# Redesigning a nanobody against an archaeal adenylate cyclase

The target is an adenylate cyclase from Methanomicrobia, possibly one domain of it; such enzymes make cyclic AMP from ATP. Every structure and outcome on this page was computed, and nothing was measured.

Target sequence: MIEVEIKAPAGRAELTRKLSQLGAVFEKKVWQIDSYYNAPHRDFKDTDEALRLREQGSRIYMTYKGKKLDPLSKTRKEVEVEVGDRDKMEDILISLGFKKTLDVIKERQIYHYKGAEICLDRVEELGEFVEVEAIAENQKEIGAKRDEVITILRELGVRGDLIRESYLEMLLQKQQ

The binder was a nanobody of 112 residues, numbered here straight along the chain.

Starting design: EVQLVESGGGLVQAGGSLRLSCVASGITIKNRPMAWYRQPPGNERDWVATIGDVRNKYADSVKGRFTVSRDNAKNTLYLQMNSLEPEDTATYYCWDYSREIWGQGTLVTVSS

The predicted pose of the binder on its target:
């Protein structure tokens, strides 16, 4: 699974109105507590990888993200599985030598439009953003999916600088 | 039943200090992210600080002046507020991300 995603700074109130005008389908509003971990045998900062344990309501997800695959978007190979217990999964990671990097905490509003997922985020310490995501089945599809995402961003009136960095990367930059 | 109860608010002069407390019951706060938010009069709730297990996070407006901490034995979250400014006047709320619950709030008034 290849996630093709573009992120940009954006006001949530303004985009909520635009999404309503475009007929986008509201799915839900959730808090996401994303804990990130670094490997004992390689530094994910150097390899451009990520390992995340996400708590969203009563659901817990473990996600691996590979290095960025596209120069114009935040596009990565993604492998995700639901796990039954957040604390036990963390204990397994720590026991294997993984180390906690940081939490990324956000309130996310999720919409669907033209086969894409649109997230309006309020991220602690960072502010408000929009993410538009489409799924590519293979690397040959990445360009077409990126163009779809960019078209949707234009329909939303998003003109600001497009962001390739993850929220984790942005938070780590603020620490320095 | 899960409850969060804030206390320690009051009237204080600019430059002063207060320590807010949030006592949790029905849940254990150890190793869980929790936050302080505040609602200035006539405004929406704004994020203030989050206690984490790697590092704590602070809004730019309070960084260097406010410190979040917790006492696991008392199941209590704290907010130490120093160098208070009139702009810090608000009702302060404690928030549990996992259960998505708020406390009832404690009012802090900072006079000039």
């Amino acid at each position: 699974m290849i996630e093709v995603e573009i992120k940009a700074p954006a006001g949530r109130a303004e985009l909520t109105r635009k999404l309503s005008q475009l007929g986008a389908v509201f799915e839900k509003k959730v808090w996401q507590i994303d804990s990130y971990y670094n490997a004992p045998h390689r530094d994910f900062k150097d390899t451009d990888e990520a390992l995340r344990l996400r708590e969203q309501g009563s659901r817990i997800y473990m996600t691996y993200k590979g290095k960025k695959l596209d120069p114009l978007s935040k596009t990565r190979k993604e492998v995700e599985v639901e796990v039954g217990d957040r604390d036990k999964m963390e204990d397994i990671l720590i026991s294997l030598g993984f180390k906690k990097t940081l939490d990324v905490i956000k309130e996310r509003q999720i919409y669907h439009y033209k086969g894409a997922e649109i997230c309006l985020d309020r991220v602690e310490e960072l502010g408000e953003f929009v993410e538009v995501e489409a799924i590519a089945e293979n690397q040959k599809e990445i360009g077409a999916k990126r163009d779809e995402v960019i078209t949707i961003l234009r329909e939303l009136g998003v003109r600001g600088d497009l962001i390739r960095e993850s929220y984790l990367e942005m938070l780590l930059q603020k620490q320095q | 039943e899960v409850q969060l109860v804030e206390s320690g608010g009051g009237l204080v002069q600019a430059g002063g200090s207060l320590r807010l407390s949030c006592v949790a019951s029905g849940i254990t706060i150890k190793n869980r992210p929790m936050a302080w938010y505040r609602q200035p009069p006539g405004n929406e709730r704004d994020w203030v600080a989050t206690i984490g297990d790697v590092r704590n996070k602070y809004a730019d407006s309070v960084k260097g002046r406010f410190t979040v901490s917790r006492d696991n034995a008392k199941n209590t979250l704290y907010l130490q507020m120093n160098s208070l400014e009139p702009e810090d006047t608000a009702t302060y709320y404690c928030w549990d991300y996992s259960r998505e619950i708020w406390g009832q709030g404690t009012l802090v008034t900072v006079s000039s």

In the starting model, all three CDR loops touched the target. In CDR3, Y97 and W95 lay against a greasy patch that included the target's W31, and P33 of CDR1 covered the target's I33 and I105. Around that patch the target is highly charged. Binder R32 paired with the target's E55 and D87, R55 with its E125, and D53 with its K100. T50 and framework W47 hydrogen-bonded to the target's E124.

Each variant was built on the running best, which changed only when a variant was predicted to be better.

## 1. R32K/Y58N/Y97E/S98A

Binder R32 made salt bridges to the target's E55 and D87. Y97 packed on the target's W31, I33, I105 and E124 and hydrogen-bonded to E124, S98 hydrogen-bonded to E55, and Y58 only grazed E125.

The variant was predicted to bind far more weakly than the starting design, which remained the running best. The model settled on no reliable placement, so no new contacts can be read. A likely contributor is E97, which would have put a negative charge in a greasy patch beside the acidic E124.

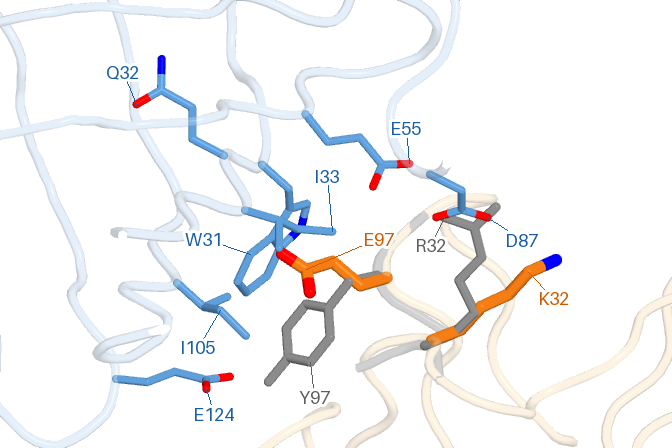
Y97E and R32K laid onto the earlier design's pose, near target residues W31, I33, E55, D87 and E124; old side chains are gray, new ones orange and the target's blue. The close-ups each come from a single predicted structure, whose polar contacts are dashed; the description keeps to bonds found in a majority of the models.

## 2. T50E/V54D/K57R/S98Y

T50 hydrogen-bonded to the target's E124, and V54 packed on its K100 and L102. The side chain of K57 hydrogen-bonded to the backbone of D103 and lay against E125, while S98 hydrogen-bonded to E55.

By the model, this variant was far less likely to bind, and the running best stood. Its pose was too uncertain to give contacts. E50 probably hurt, since it would have faced the target's E124 with like charge, but the four mutations cannot be separated.

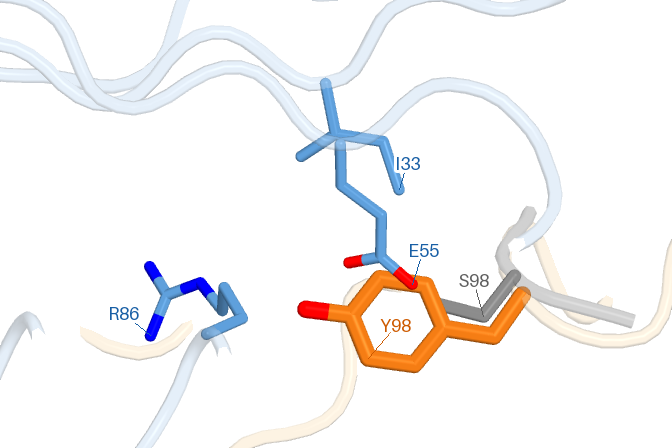
S98Y laid onto the earlier design's pose, with target residues I33, E55 and R86.

## 3. V54S/R55Y

V54 packed on the target's K100 and L102. Its neighbor R55 did more: a salt bridge to E125, a hydrogen bond to Q175, and packing on Q175 and L102.

The modelled interface deteriorated, and the running best was kept. S54 made no lasting contact. Y55 turned to the target's D103, hydrogen-bonding to it and packing on it, and P33 lost its packing on I105. The likely cost was the positive charge that had paired with E125.

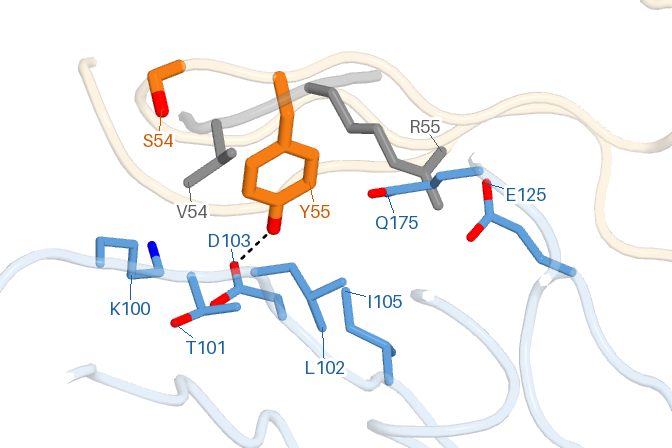
R55Y and V54S near target residues K100, L102, D103, E125 and Q175.

## 4. K57H/Y97G

K57 hydrogen-bonded to the backbone of the target's D103 and packed on E125. Y97 covered W31, I33, I105 and E124, with a hydrogen bond to E124.

The pair was predicted to be severely harmful, so the running best did not change. No trustworthy pose emerged. Glycine has no side chain with which to replace the ring or hydroxyl of Y97, which may account for much of the loss, though H57 was not tested alone.

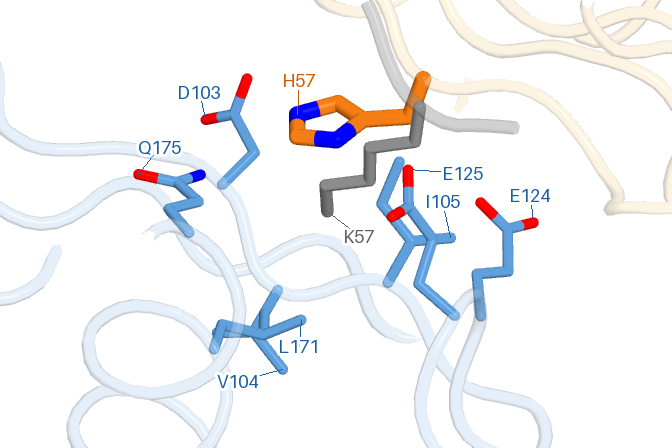
K57H near target residues D103, E124, E125 and Q175.

## 5. R55K/S98L

R55 held the target's E125 by a salt bridge and Q175 by a hydrogen bond, and also packed on L102. S98 hydrogen-bonded to E55.

This variant was predicted to bind far worse than the running best, which was retained. K55 kept its positive charge but only brushed Q175. L98 packed on I33 and E55, and V54 lost its packing on L102. Leucine cannot replace the serine's hydrogen bond, and the shorter reach of lysine probably added to the loss.

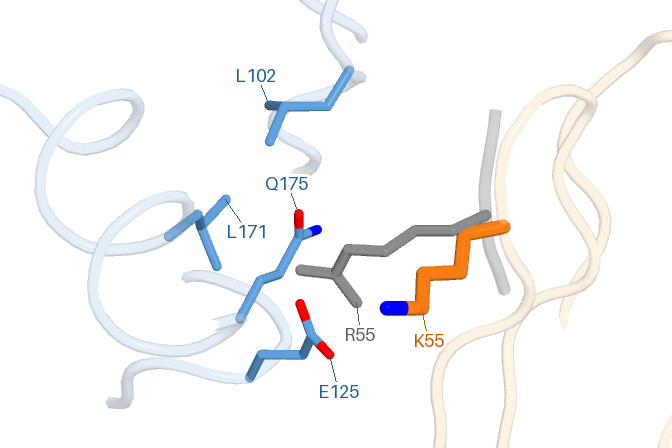
R55K near target residues L102, E125, L171 and Q175.

## 6. T50V/R55G/K57T/Y58F

T50 hydrogen-bonded to the target's E124, and R55 bridged to E125 and bonded to Q175. K57 reached the backbone of D103 and packed on E125. Y58 had little contact, all of it with E125.

The modelled interface deteriorated badly, and the running best stayed in place. The predicted placement was unreliable. R55G and K57T together removed two positive charges from beside an acidic stretch of the target, a plausible reason for the drop.

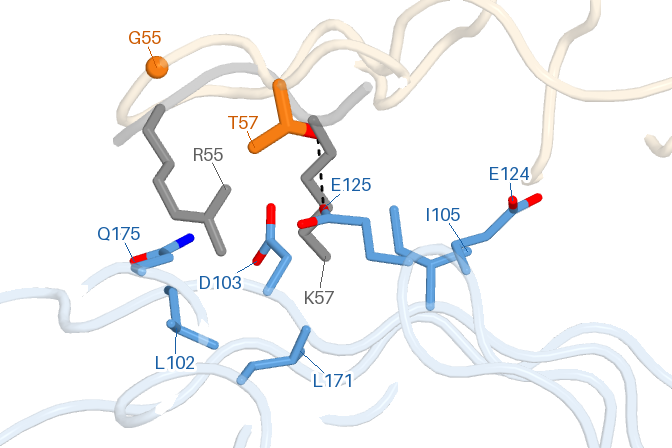
K57T and R55G near target residues L102, D103, E124, E125 and Q175.

## 7. T50V/D53S/V54I/Y97E

T50 and Y97 both hydrogen-bonded to the target's E124, and Y97 also packed on W31, I33 and I105. D53 paired with K100 but sat close to the like-charged E90 and D103. V54 packed on K100 and L102.

The model made this variant far less likely to bind, leaving the running best as it was. Again, no contacts could be read with confidence. E97 probably mattered here as in the first variant, though three other mutations came with it.

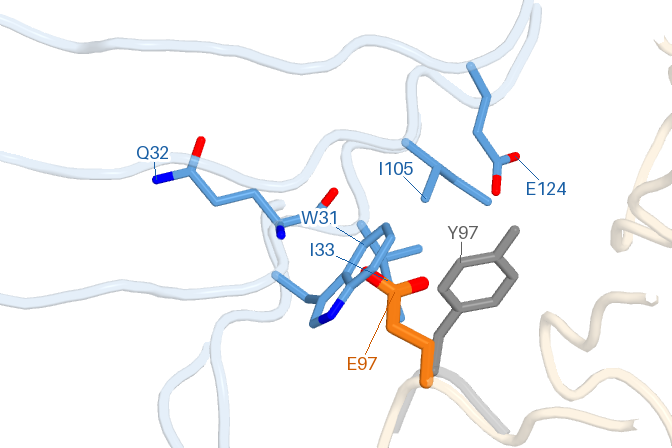
Y97E laid onto the earlier design's pose, with target residues W31, I33, I105 and E124.

## 8. T50R/Y97L

T50 hydrogen-bonded to the target's E124. Y97 shared that partner and packed on W31, I33 and I105.

The variant was predicted to bind much more weakly, and the running best held. The model gave no dependable pose. L97 stays greasy but lacks the aromatic ring and hydroxyl of tyrosine, which suggests that grease alone was not enough. R50 might have been expected to suit E124 by charge, yet it did not rescue the pair.

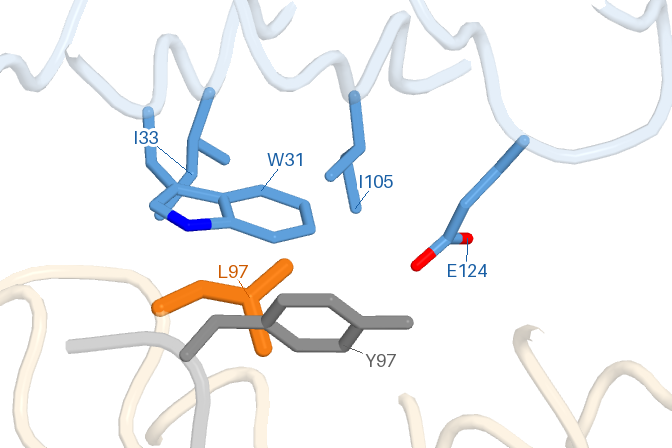
Y97L near target residues W31, I33, I105 and E124.

## 9. D53K/R55K/K57Y/S98K

D53 paired with the target's K100 but lay near its acidic E90 and D103. R55 held E125 and Q175, K57 bonded to the backbone of D103, and S98 hydrogen-bonded to E55.

The variant was predicted to bind worse, though not drastically so, and was not carried forward. K53 formed a salt bridge with the target's D87, and Y57 hydrogen-bonded to D103. K55 kept only the bond to Q175, and K98 barely reached E55. R32 lost its salt bridge to E55, and P33 its packing on I105. With contacts both gained and lost, the model does not show clearly what tipped the balance.

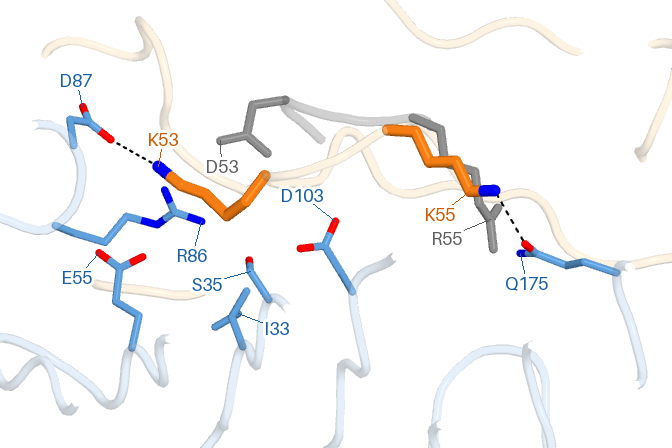
D53K and R55K, with the old binder laid onto the new pose, near target residues E55, R86, D87, D103 and Q175.

## 10. P33G/K57R

P33 packed on the target's I33 and I105. K57 hydrogen-bonded to the backbone of D103 and packed on E125.

The variant was predicted to bind better than the starting design and became the running best. R57 kept the bond to the D103 backbone, packed on D103 and E125, and added salt bridges to E124 and E125. G33 hardly met I33, while R32 now packed on R86 despite their like charges. The new salt bridges are the likeliest gain, but P33G was never tested apart from K57R.

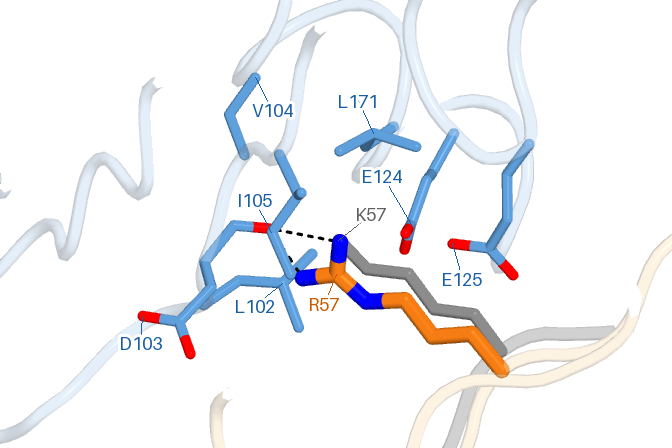
K57R near target residues D103, I105, E124 and E125.

## 11. R32Y/V54Q/Y97V/S98R

In the new running best, R32 paired with the target's E55 and packed on R86, with K100 also close. V54 packed on L102. Y97 packed on W31, I33 and I105 and hydrogen-bonded to E124, and S98 hydrogen-bonded to E55.

The four together were predicted to be harmful, and the running best remained. Y32 packed on I33 and R86 and hydrogen-bonded to E55 and R86. Q54 bonded to the backbone of K100, and R98 paired with E55. V97, however, lost both I105 and E124, so its smaller, nonpolar side chain is a plausible weak point.

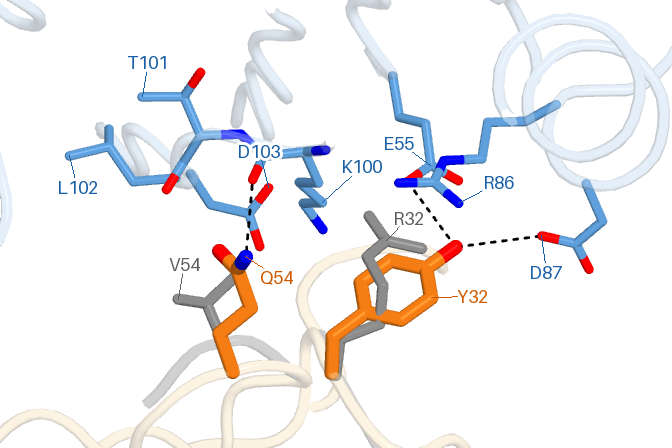
R32Y and V54Q near target residues E55, R86, D87, K100 and L102.

## 12. G33N/R55E/Y97F/S98F

G33 had only slight contact with the target's I33. R55 paired with E125 and bonded to Q175, Y97 joined greasy packing to a hydrogen bond with E124, and S98 hydrogen-bonded to E55.

The modelled interface fell apart, and the running best was unchanged. No contacts could be assigned. E55 of the binder would have set a negative charge against the target's E125, a likely source of repulsion. F97 kept the ring but not the hydroxyl; its own effect is unknown.

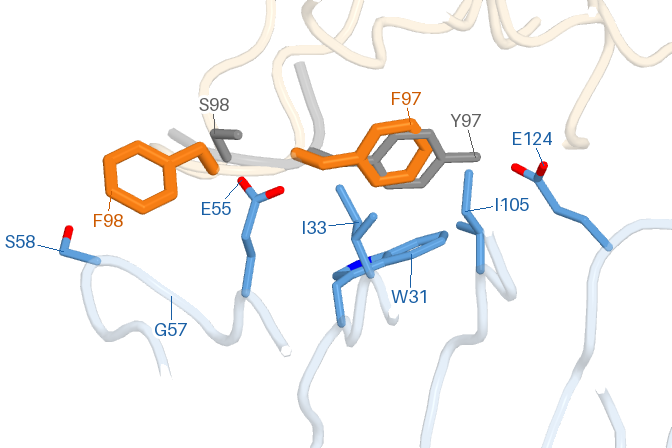
Y97F and S98F near target residues W31, I33, E55, I105 and E124.

## 13. R55G/S98R

R55 paired with the target's E125, hydrogen-bonded to Q175 and packed on Q175 and L102. S98 hydrogen-bonded to E55.

The variant was predicted to bind far worse, so the running best carried on. G55 had no stable contact. R98 paired with D87 but sat near the like-charged R86, and R32 lost both E55 and R86. New framework contacts, including E44 with the target's R12, did not make up for this. Loss of the arginine at 55 is a likely factor.

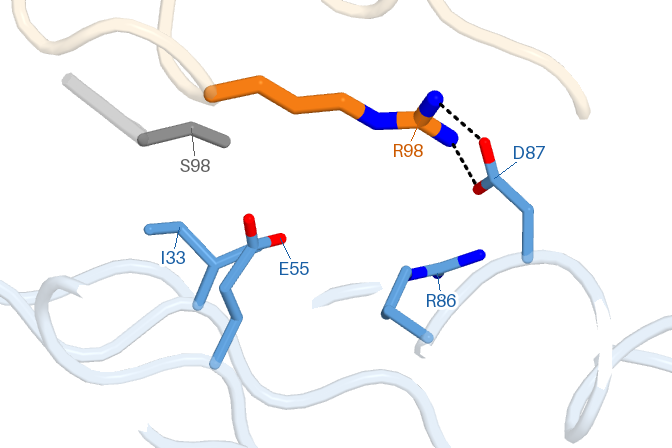
S98R near target residues I33, E55, R86 and D87.

## 14. K30R/R32W/D53K/V54Y

K30 paired with the target's D87. R32 paired with E55 and packed on R86, with K100 also nearby. D53 paired with K100 but lay close to the acidic E90 and D103, and V54 packed on L102.

The variant was predicted to bind more tightly than the running best and replaced it. R30 paired with E55, W32 packed on I33 and R86, and K53 formed salt bridges with D87 and E90. Y54 hydrogen-bonded to E90 and packed on K100. In the framework, E44 paired with the target's R12 and D46 with its R122, while R55 lost its bond to Q175. A better charge match at 53 probably helped, but no single mutation can be credited.

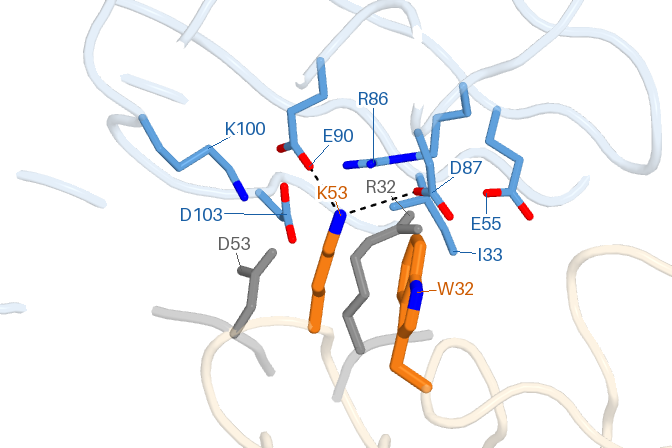
R32W and D53K near target residues I33, R86, D87, E90 and K100.

## 15. W32L/K53R/Y54S/E100D

W32 packed on the target's I33 and R86, K53 paired with D87 and E90, and Y54 bonded to E90 and packed on K100. E100 lay against G57.

This variant was predicted to be strongly harmful, and the running best was kept. The model found no firm pose. K53R and E100D preserved charge, whereas W32L and Y54S gave up aromatic rings, so the latter two are the likelier culprits.

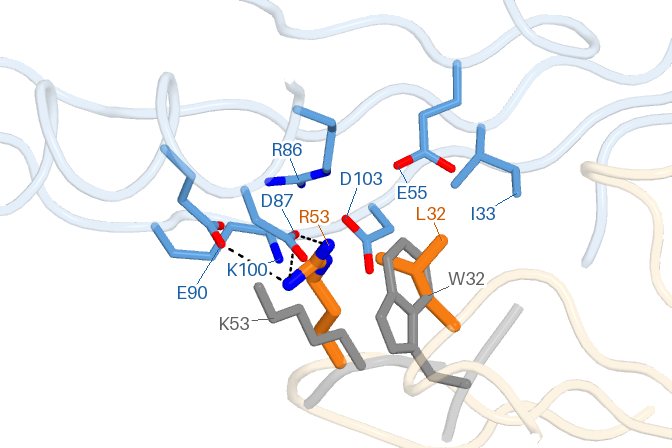
K53R and W32L near target residues I33, R86, D87, E90 and K100.

## 16. G52H/Y54G

G52 had no lasting contact with the target. Y54 hydrogen-bonded to its E90 and packed on K100.

The variant was predicted to bind more weakly, and the running best was not replaced. H52 packed on I33, D103 and I105 and hydrogen-bonded to D103, but G54 touched nothing steadily. The new histidine contacts evidently did not offset the loss, perhaps because the tyrosine's contacts were worth more.

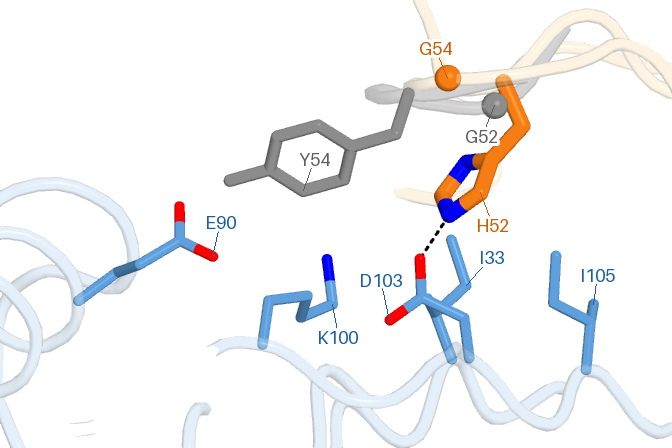
G52H and Y54G near target residues I33, E90, K100, D103 and I105.

## The best design

The overall best was the variant from section 14, which also carried G33 and R57 from section 10. It was predicted to bind far better than the starting design.

Final sequence: EVQLVESGGGLVQAGGSLRLSCVASGITIRNWGMAWYRQPPGNERDWVATIGKYRNRYADSVKGRFTVSRDNAKNTLYLQMNSLEPEDTATYYCWDYSREIWGQGTLVTVSS

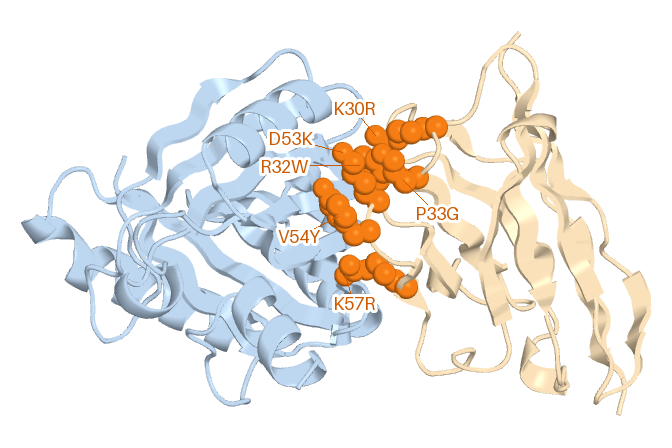
The whole final complex, with the target pale blue, the binder pale orange and the side chains that differ from the start shown as orange spheres.

## What this target wants from a binder

The predictions favored an aromatic core ringed by matched charges. At the core, Y97 packed on the target's W31, I33 and I105 and hydrogen-bonded to E124. Replacement by E, G, L, V or F always accompanied a loss, though never alone. W95 also packed on W31 but was never varied.

Beside the target's E124 and E125, the predictions favored arginine at 55 and 57. Y, K, G and E at 55 all came with losses. R57 was part of one improvement and one failure, while H, T and Y appeared only in losing variants. Acidic side chains near this stretch, at 50, 55 or 97, are best avoided. T50 is worth keeping: E, V and R all lost, so charge alone does not explain that position.

Facing the target's D87, E90 and K100, the best design used W32, K53 and Y54. They arrived together with R30, so their shares are unknown, and K53 had also appeared in a losing variant. Small side chains at 54 (S or G) fared poorly each time.

S98 seems best left small and polar; A, Y, L, K, F and R all lost in company with other mutations. Finally, framework E44, D46 and D60 paired with the target's basic R12, R122 and K174. They were never mutated, but the contacts argue for keeping acidic side chains there.